The target is a transcriptional regulator of the GntR family from Bacillota, possibly a single domain of it.

Target sequence: MIIKIDSISQIPIYLQLRNEIVRGLGLGLLERGEELPAIRKIADELNINPMTVQKTFNILKAEGFIEIDRRSGARIYRDGNLKDKNFIESLRNQVIEAKARGYSFDDILKVLEEVRDV

Starting binder, the first incumbent: SETDAMLATFTVEELIDFIFIFARENGGEDPEELSKGYDSKSPEDQAEVAAALRERARQMVEDYFAAQQ

Structure prediction before any mutation:
Amino acid sequence: MIIKIDSISQIPIYLQLRNEIVRGLGLGLLERGEELPAIRKIADELNINPMTVQKTFNILKAEGFIEIDRRSGARIYRDGNLKDKNFIESLRNQVIEAKARGYSFDDILKVLEEVRDV
Amino acid sequence: SETDAMLATFTVEELIDFIFIFARENGGEDPEELSKGYDSKSPEDQAEVAAALRERARQMVEDYFAAQQ
Repeated sequence: MIIKIDSISQIPIYLQLRNEIVRGLGLGLLERGEELPAIRKIADELNINPMTVQKTFNILKAEGFIEIDRRSGARIYRDGNLKDKNFIESLRNQVIEAKARGYSFDDILKVLEEVRDV
Repeated sequence: SETDAMLATFTVEELIDFIFIFARENGGEDPEELSKGYDSKSPEDQAEVAAALRERARQMVEDYFAAQQ
């Protein structure tokens, strides 16, 4: 999986990295139970502060995407239901905003179809 | 520093996580032993444990940057 960080973006690096990992999970590039590299390796590869990588892992753990194992490090959570009503409500609000911006139902449906088979 | 500022925001659990998963090697004192019984400790003892874990994490990051030279 290729992770791209934009160091001049207004989005903090730790949030960009969190988004890339979650994107990888949603696209099937990362699988449940898959072990993530050590923080040092990620920091080396991305040329970023290890504390930024740790902050990313803290967020992912709090959101339930990863767990920490002393022997094998961080890994994608193997079990459990990550569905939650706060996420669904946020998605609903984004669709409502799309309507306010003038997007048609067909525009929104096309986006859904583009990600269905990934 | 940036490292110090970030470390100040981490919980004891997050500090322990970092120490274990930074390089997946544990050659030092077991961080879980340092935090044993943390919730039942006095506020002063809790602060002492957190400070010790924070200092260990800080040193690991400083050693990382020194190795990048």

Every structure and every binding outcome described here is computed from predicted models; nothing has been measured in a lab.

The first variant makes two changes to the binder, Phe18→Arg and Glu32→Val. Predicted affinity for the target, with the incumbent as reference, decreases sharply. Phe18 sits in helix 2 and packs against the target's Ile39, Met51 and Gln54, while Glu32, in a loop, forms a salt bridge with the target's Arg70. The model can't place either new side chain reliably. A charged arginine probably suits the greasy surface around Ile39 and Met51 poorly, though the two changes can't be separated. The incumbent stays.

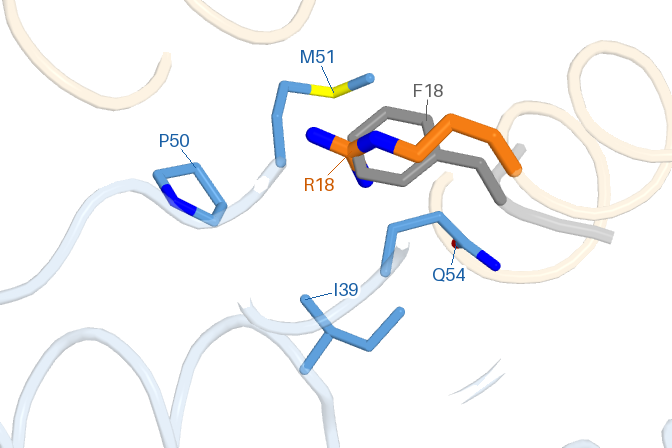
Close-up of Phe18→Arg beside the target's Ile39, Pro50, Met51 and Gln54, with the old side chain gray, the new one orange and the target's residues blue. Here and below, any dashes link polar atoms that lie close in one sampled model; the discussion ignores those that don't recur across predictions.

Next come Phe22→Leu and Arg24→Tyr, both in helix 2. Together they are predicted to render the binder neither more nor less potent at binding the target. Phe22 packs on the target's Ile39, Arg40 and Pro50, and its backbone hydrogen-bonds with the backbones of Ile39 and Arg40; Leu22 only grazes Ile39 and Arg40. Arg24 gives up a salt bridge with the target's Glu35, and Tyr24 packs on Arg40 instead. Elsewhere, the binder's Thr3 picks up a hydrogen bond to Asn49. Gains and losses may simply offset each other. The incumbent stays.

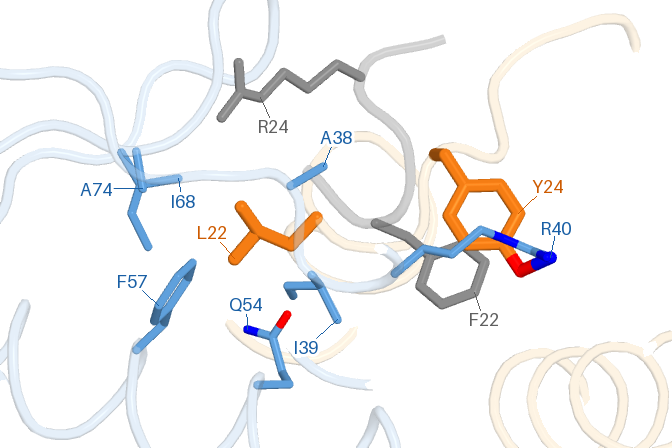
Close-up of Phe22→Leu and Arg24→Tyr with the target's Ala38, Ile39, Arg40, Gln54, Phe57, Ile68 and Ala74.

Helix 3 is the site of the next pair, Tyr64→Glu and Phe65→Met. Placed in the incumbent, they are predicted to shift binding to the target unfavorably. Tyr64 packs on the target's Arg40, Asp44 and Pro50 and hydrogen-bonds to both the side chain and the backbone of Asp44. Phe65 packs on Asn49. Neither replacement has a trustworthy position in the model, but a glutamate near Asp44 would bring two negative charges together, a likely penalty. The incumbent is unchanged.

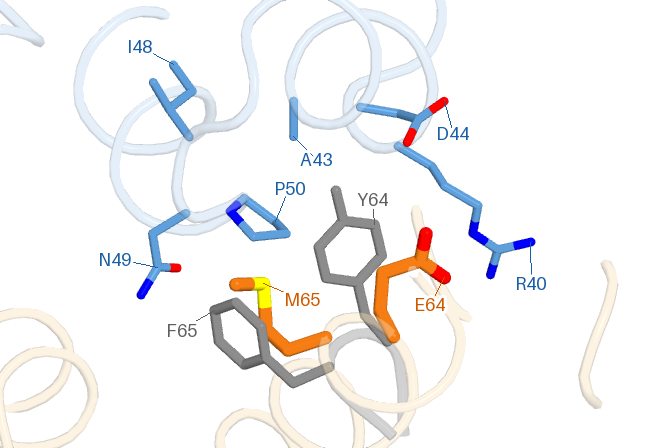
Close-up of Tyr64→Glu with Phe65→Met, near the target's Arg40, Ala43, Asp44, Ile48, Asn49 and Pro50.

Phe10→Met, in a loop, is paired with Phe22→Ile. Predicted binding with these changes worsens. Phe10 packs on the target's Met51, Gln54 and Lys55, and Met10 keeps only Met51. Ile22 keeps Ile39 but loses Arg40, Pro50 and the backbone hydrogen bonds. New hydrogen bonds appear, including one from the binder's Glu25 to the backbone of Ile39, without rescuing the prediction. Both replacements lack an aromatic ring, which probably leaves less surface to cover the target. The incumbent stays.

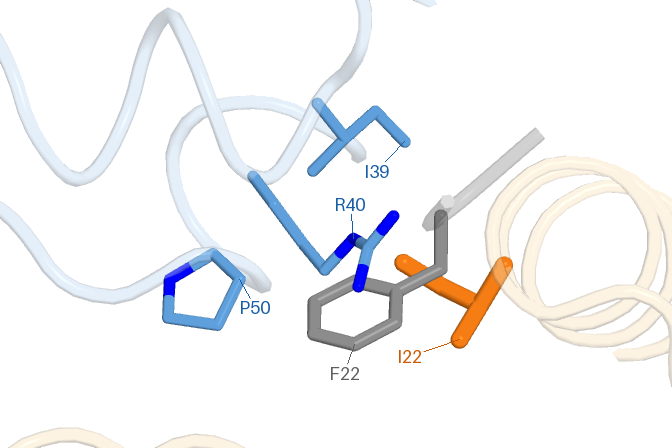
Close-up of Phe22→Ile beside the target's Ile39, Arg40 and Pro50.

The next variant carries Glu13→Asp, in helix 2, and Glu32→Met. Predicted affinity for the target, compared with the incumbent, is maintained. Glu13 forms a salt bridge with the target's Lys61; the shorter Asp13 forms one with Arg70. Met32 loses the salt bridge that Glu32 made with Arg70 and scarcely touches that residue. Keeping an acid at position 13 may help make up for the one lost at position 32. The incumbent stays.

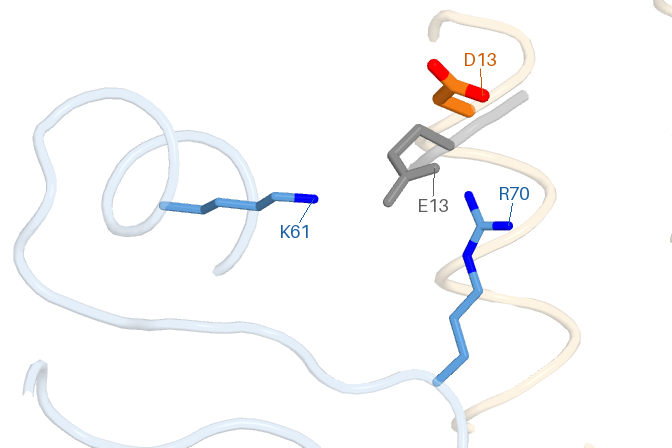
Close-up of Glu13→Asp with the target's Lys61 and Arg70.

Asp17→Asn, also in helix 2, comes with Glu32→Leu. The pair is predicted to render the binder less potent at binding the target. Asp17 packs on the target's Ile68 and forms a salt bridge with Lys61. Asn17 still packs there and hydrogen-bonds to Arg70, but the salt bridge is gone. Leu32 finds no lasting partner, and Phe22 loses its backbone hydrogen bonds. Both changes remove a negative charge facing basic residues, which plausibly hurts. The incumbent holds its place.

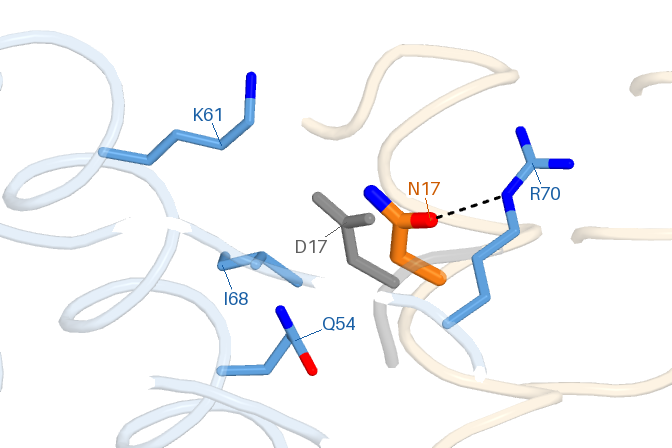
Close-up of Asp17→Asn near the target's Gln54, Lys61, Ile68 and Arg70.

Now Glu32→Thr is combined with Tyr64→Lys. In the incumbent, these changes are predicted to shift binding to the target unfavorably. They replace the acid that pairs with Arg70 and the tyrosine that contacts Arg40, Asp44 and Pro50. The new side chains are too uncertain in the model to describe. Lysine could in principle attract Asp44, but it has no aromatic ring to lay against Pro50, and that may matter more. The incumbent stays.

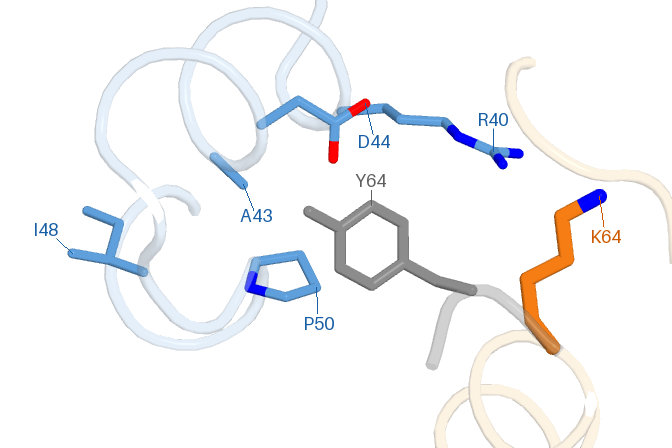
Close-up of Tyr64→Lys with the target's Arg40, Ala43, Asp44, Ile48 and Pro50.

The same Tyr64→Lys returns, this time with Glu14→Leu in helix 2. Predicted binding worsens by a wide margin. Glu14 packs on the target's polar Asn58, and leucine offers that neighbor nothing polar, a plausible part of the cost. Again, neither new side chain is confidently positioned, so the shares of the two changes remain unknown. The incumbent stays.

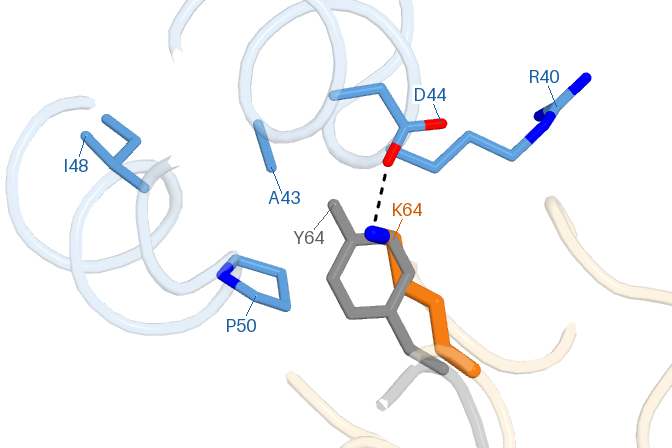
Close-up of Tyr64→Lys, here paired with Glu14→Leu, showing the target's Arg40, Ala43, Asp44, Ile48 and Pro50.

Three changes follow: Phe10→Tyr, Phe18→Ile and Tyr64→Arg. Predicted affinity for the target falls far below the incumbent's. Phe10 and Phe18 both pack on the target's Met51 and Gln54, and Tyr64 serves Arg40, Asp44 and Pro50, so three contact points are altered at once. The model settles on no clear position for any replacement. Arginine beside the target's Arg40 may add repulsion, but the variant can't show which change costs most. The incumbent stays.

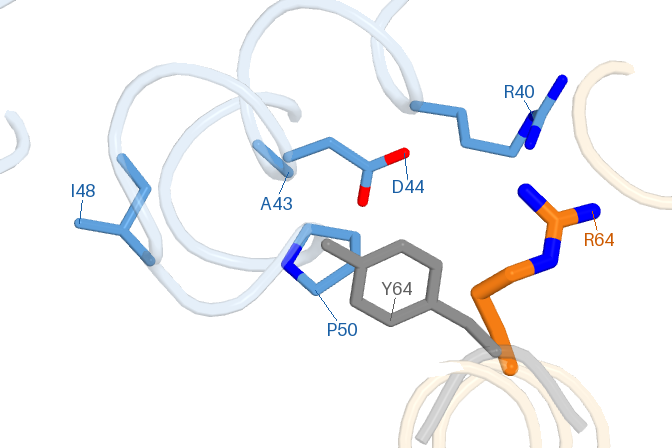
Close-up of Tyr64→Arg near the target's Arg40, Ala43, Asp44, Ile48 and Pro50.

Ile21→Met, in helix 2, is tried with Phe65→Glu, in helix 3. Together they are predicted to render the binder more potent at binding the target. Ile21 packs on the target's Ile39, Phe57, Ile68 and Gly73. Met21 keeps the first three, exchanges Gly73 for Ala74 and retains the backbone hydrogen bond with Ile39. Glu65 hardly meets Asn49, which Phe65 had packed against, while Thr3 gains a hydrogen bond to Asn49. Methionine's longer, flexible chain may suit this greasy patch, though the pair isn't separated. Both changes carry forward in a new incumbent.

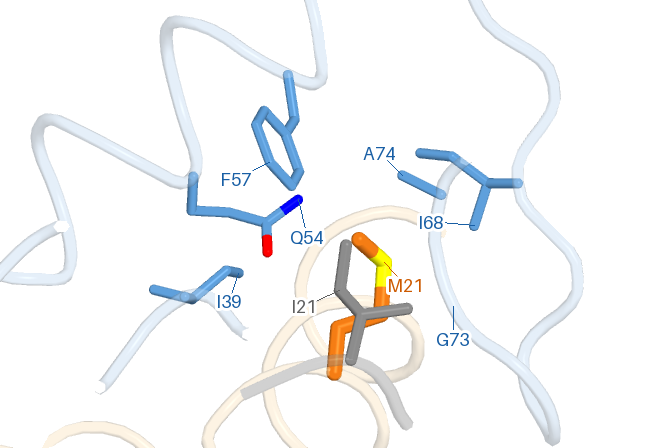
Close-up of Ile21→Met with the target's Ile39, Gln54, Phe57, Ile68, Gly73 and Ala74.

The same two positions change again, with Met21→Phe and Glu65→Arg. Placed in the incumbent, they are predicted to shift binding to the target strongly in the unfavorable direction. Phe21 still packs on Ile39 and Ile68 and touches Gly73, but loses Phe57, Ala74 and the backbone hydrogen bond with Ile39. Arg65 meets Asn49 as lightly as Glu65 did. The rigid ring of phenylalanine may fit here less easily than methionine. The incumbent keeps Met21 and Glu65.

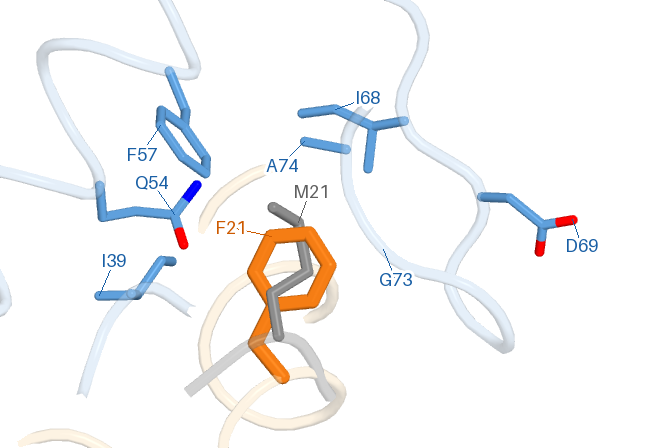
Close-up of Met21→Phe with the target's Ile39, Gln54, Phe57, Ile68, Asp69, Gly73 and Ala74.

Glu13→Asp comes back, now with two loop changes, Gly28→Leu and Asp30→Pro. Predicted binding improves. Asp13 again pairs with the target's Arg70 instead of Lys61. Position 28 has no steady contact before or after, and Pro30 gives up a salt bridge that Asp30 made with Arg71. Thr9 gains a hydrogen bond to Lys55, while Met21 reaches Arg70 and Gly73 but loses Phe57 and its backbone bond with Ile39. The contacts don't clearly explain the gain; proline's restricted backbone might steady the loop. All three changes join the incumbent.

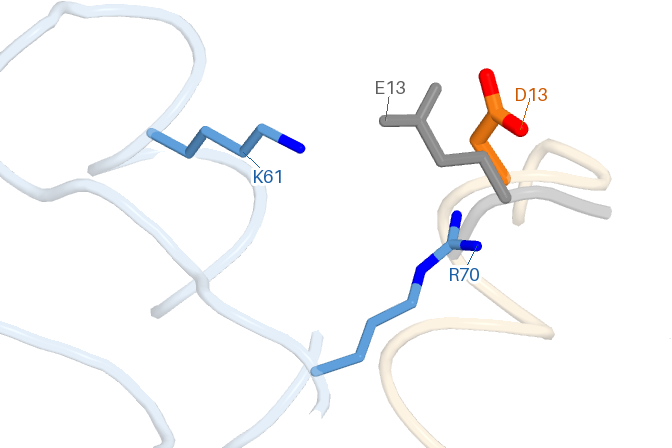
Close-up of Glu13→Asp, here with Gly28→Leu and Asp30→Pro, showing the target's Lys61 and Arg70.

Thr3→Met in helix 1 joins Glu14→Thr and Phe22→Trp. Predicted affinity for the target decreases relative to the incumbent. Met3 trades the hydrogen bond to Asn49 for packing on Met51. Thr14 packs on Gln54 and Asn58 and hydrogen-bonds to the latter, and Trp22 keeps Phe22's contacts with Ile39, Arg40 and Pro50. Thr9 loses its bond to Lys55. With so much retained, the contacts explain little; tryptophan's extra bulk is one possible cost. The incumbent stays.

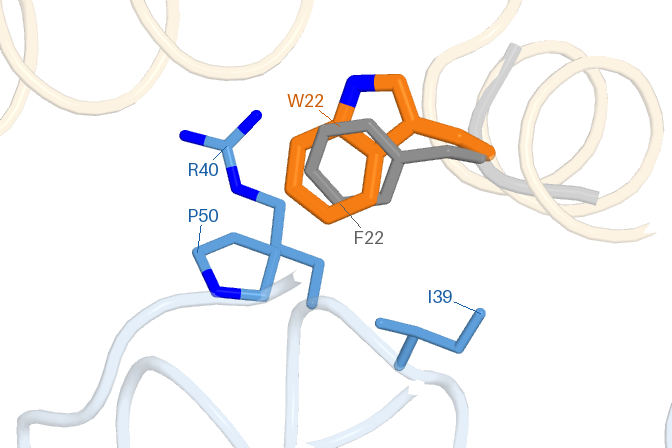
Close-up of Phe22→Trp beside the target's Ile39, Arg40 and Pro50.

Two helix 2 side chains shrink in the next variant, through Ile16→Val and Phe22→Ala. They are predicted to render the binder less potent at binding the target. Val16 loses Ile16's packing on the target's Arg70, and Ala22 loses all of Phe22's contacts with Ile39, Arg40 and Pro50. The salt bridges from Asp13 and Asp17 to Arg70 disappear as well. Alanine is probably too small to fill the space phenylalanine occupied. The incumbent stays.

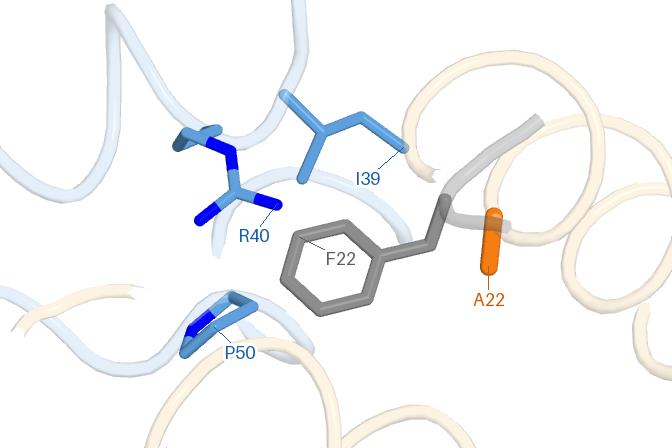
Close-up of Phe22→Ala with the target's Ile39, Arg40 and Pro50.

Phe18→Leu is then paired with Glu65→Val. In the incumbent, the two are predicted to shift binding to the target heavily in the unfavorable direction. Phe18 packs on Ile39, Pro50, Met51 and Gln54; Leu18 holds on to only the last two. Val65 meets Asn49 as faintly as Glu65 did. Thr3 also loses its hydrogen bond to Asn49, and Asp17 its packing on Ile68. Leucine stays greasy but is smaller and has no ring, so lost coverage is a reasonable explanation. The incumbent stays.

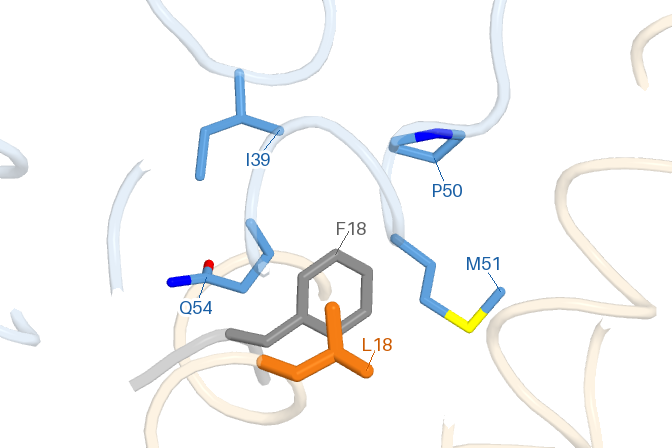
Close-up of Phe18→Leu near the target's Ile39, Pro50, Met51 and Gln54.

Another triple follows: Asp13→His, Glu25→His and Tyr64→Arg. Predicted binding worsens greatly. Asp13 pairs with the target's Arg70, Glu25 hydrogen-bonds through its side chain to the backbones of Ile39 and Arg40, and Tyr64 packs on Arg40 and Pro50 while bonding to Asp44. No replacement can be located with confidence. The variant removes two acids and adds an arginine near a basic part of the target, so unfavorable charge is a likely contributor. The incumbent stays.

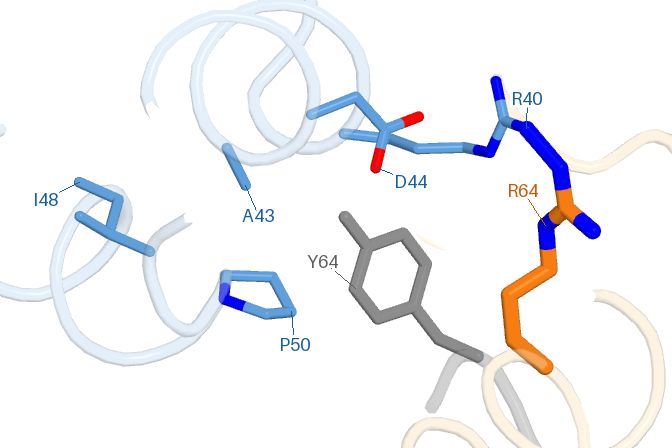
Close-up of Tyr64→Arg, here with Asp13→His and Glu25→His, showing the target's Arg40, Ala43, Asp44, Ile48 and Pro50.

Leu7→Ile in helix 1 and Ile19→Val in helix 2 are both subtle changes. Predicted affinity for the target increases relative to the incumbent. Ile7 packs on the target's Met51 just as Leu7 did, and position 19 has no steady target contact either way. Tyr64 gains a hydrogen bond to the backbone of Asp44, while Arg24 loses one to the backbone of Arg71. These small exchanges don't account for the improvement. Both changes enter the incumbent.

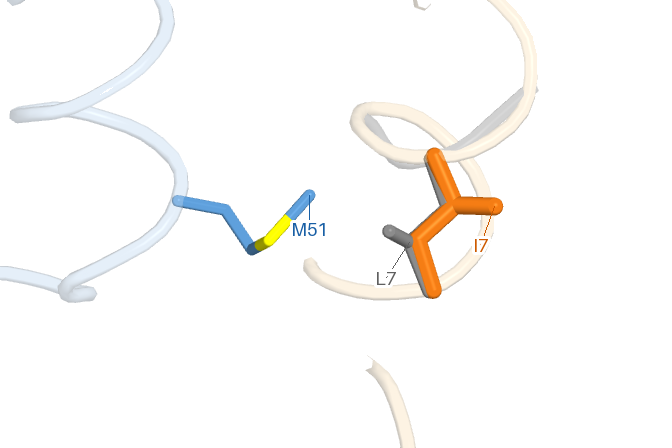
Close-up of Leu7→Ile with the target's Met51.

Glu2→Tyr, in helix 1, is tested with Glu14→Asp. The pair is predicted to render the binder neither more nor less potent at binding the target. Glu2 scarcely meets the target, whereas Tyr2 packs on Asn49 and hydrogen-bonds to Thr52. Asp14 keeps the packing on Asn58 and adds a hydrogen bond to it. Why these extra contacts bring no predicted gain isn't clear from the model. The incumbent stays.

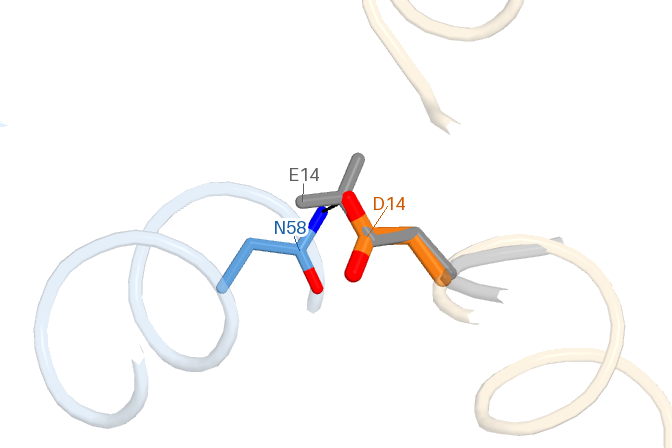
Close-up of Glu14→Asp beside the target's Asn58.

The best design overall is therefore the incumbent that gained Ile7 and Val19. It also carries Asp13, Met21, Leu28, Pro30 and Glu65, and is predicted to bind far better than the starting binder.

Final binder sequence: SETDAMIATFTVDELIDFVFMFARENGLEPPEELSKGYDSKSPEDQAEVAAALRERARQMVEDYEAAQQ

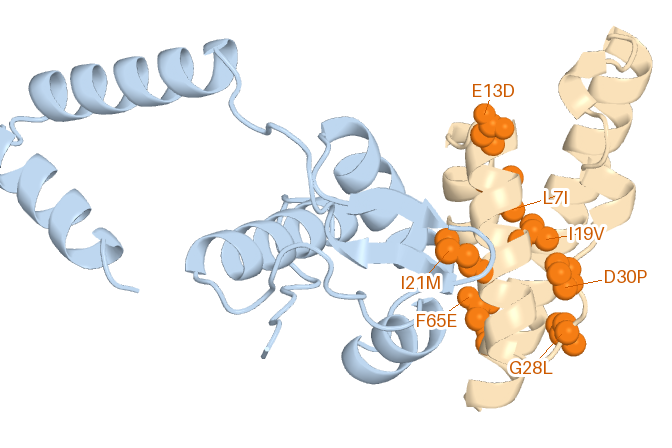
The whole final complex, with the target pale blue, the binder pale orange and the side chains that differ from the start shown as orange spheres.

What does this target want from a binder? The predictions favor a greasy core in helix 2, flanked by acids. Position 18 calls for phenylalanine against Ile39, Pro50, Met51 and Gln54: arginine, isoleucine and leucine all appear in variants predicted to be far worse, though always with other changes. Position 22 favors a large greasy side chain. Leucine is tolerated alongside Tyr24, while isoleucine, alanine and tryptophan sit in weaker variants. At position 21, methionine looks preferable to phenylalanine, with the partner change at 65 leaving some doubt.

Tyrosine is the safest choice at position 64, where it can pack on Arg40 and Pro50 and hydrogen-bond to Asp44. Glutamate, lysine and arginine there all accompany predicted losses, so a charged side chain is best avoided. Phe10 also seems worth keeping over Met51, Gln54 and Lys55.

Near Lys61 and Arg70, the predictions favor acids at positions 13 and 17. Aspartate works at 13, and the one variant that neutralizes 17 is weaker, though it also loses Glu32. Glu32 itself can become methionine without a predicted loss when Asp13 is present. At position 14, facing Asn58, aspartate is tolerated, while leucine and threonine appear only in weaker variants. Finally, changes with little direct contact, such as those at 19 and 28, occur in improved designs, but their own contributions remain unresolved.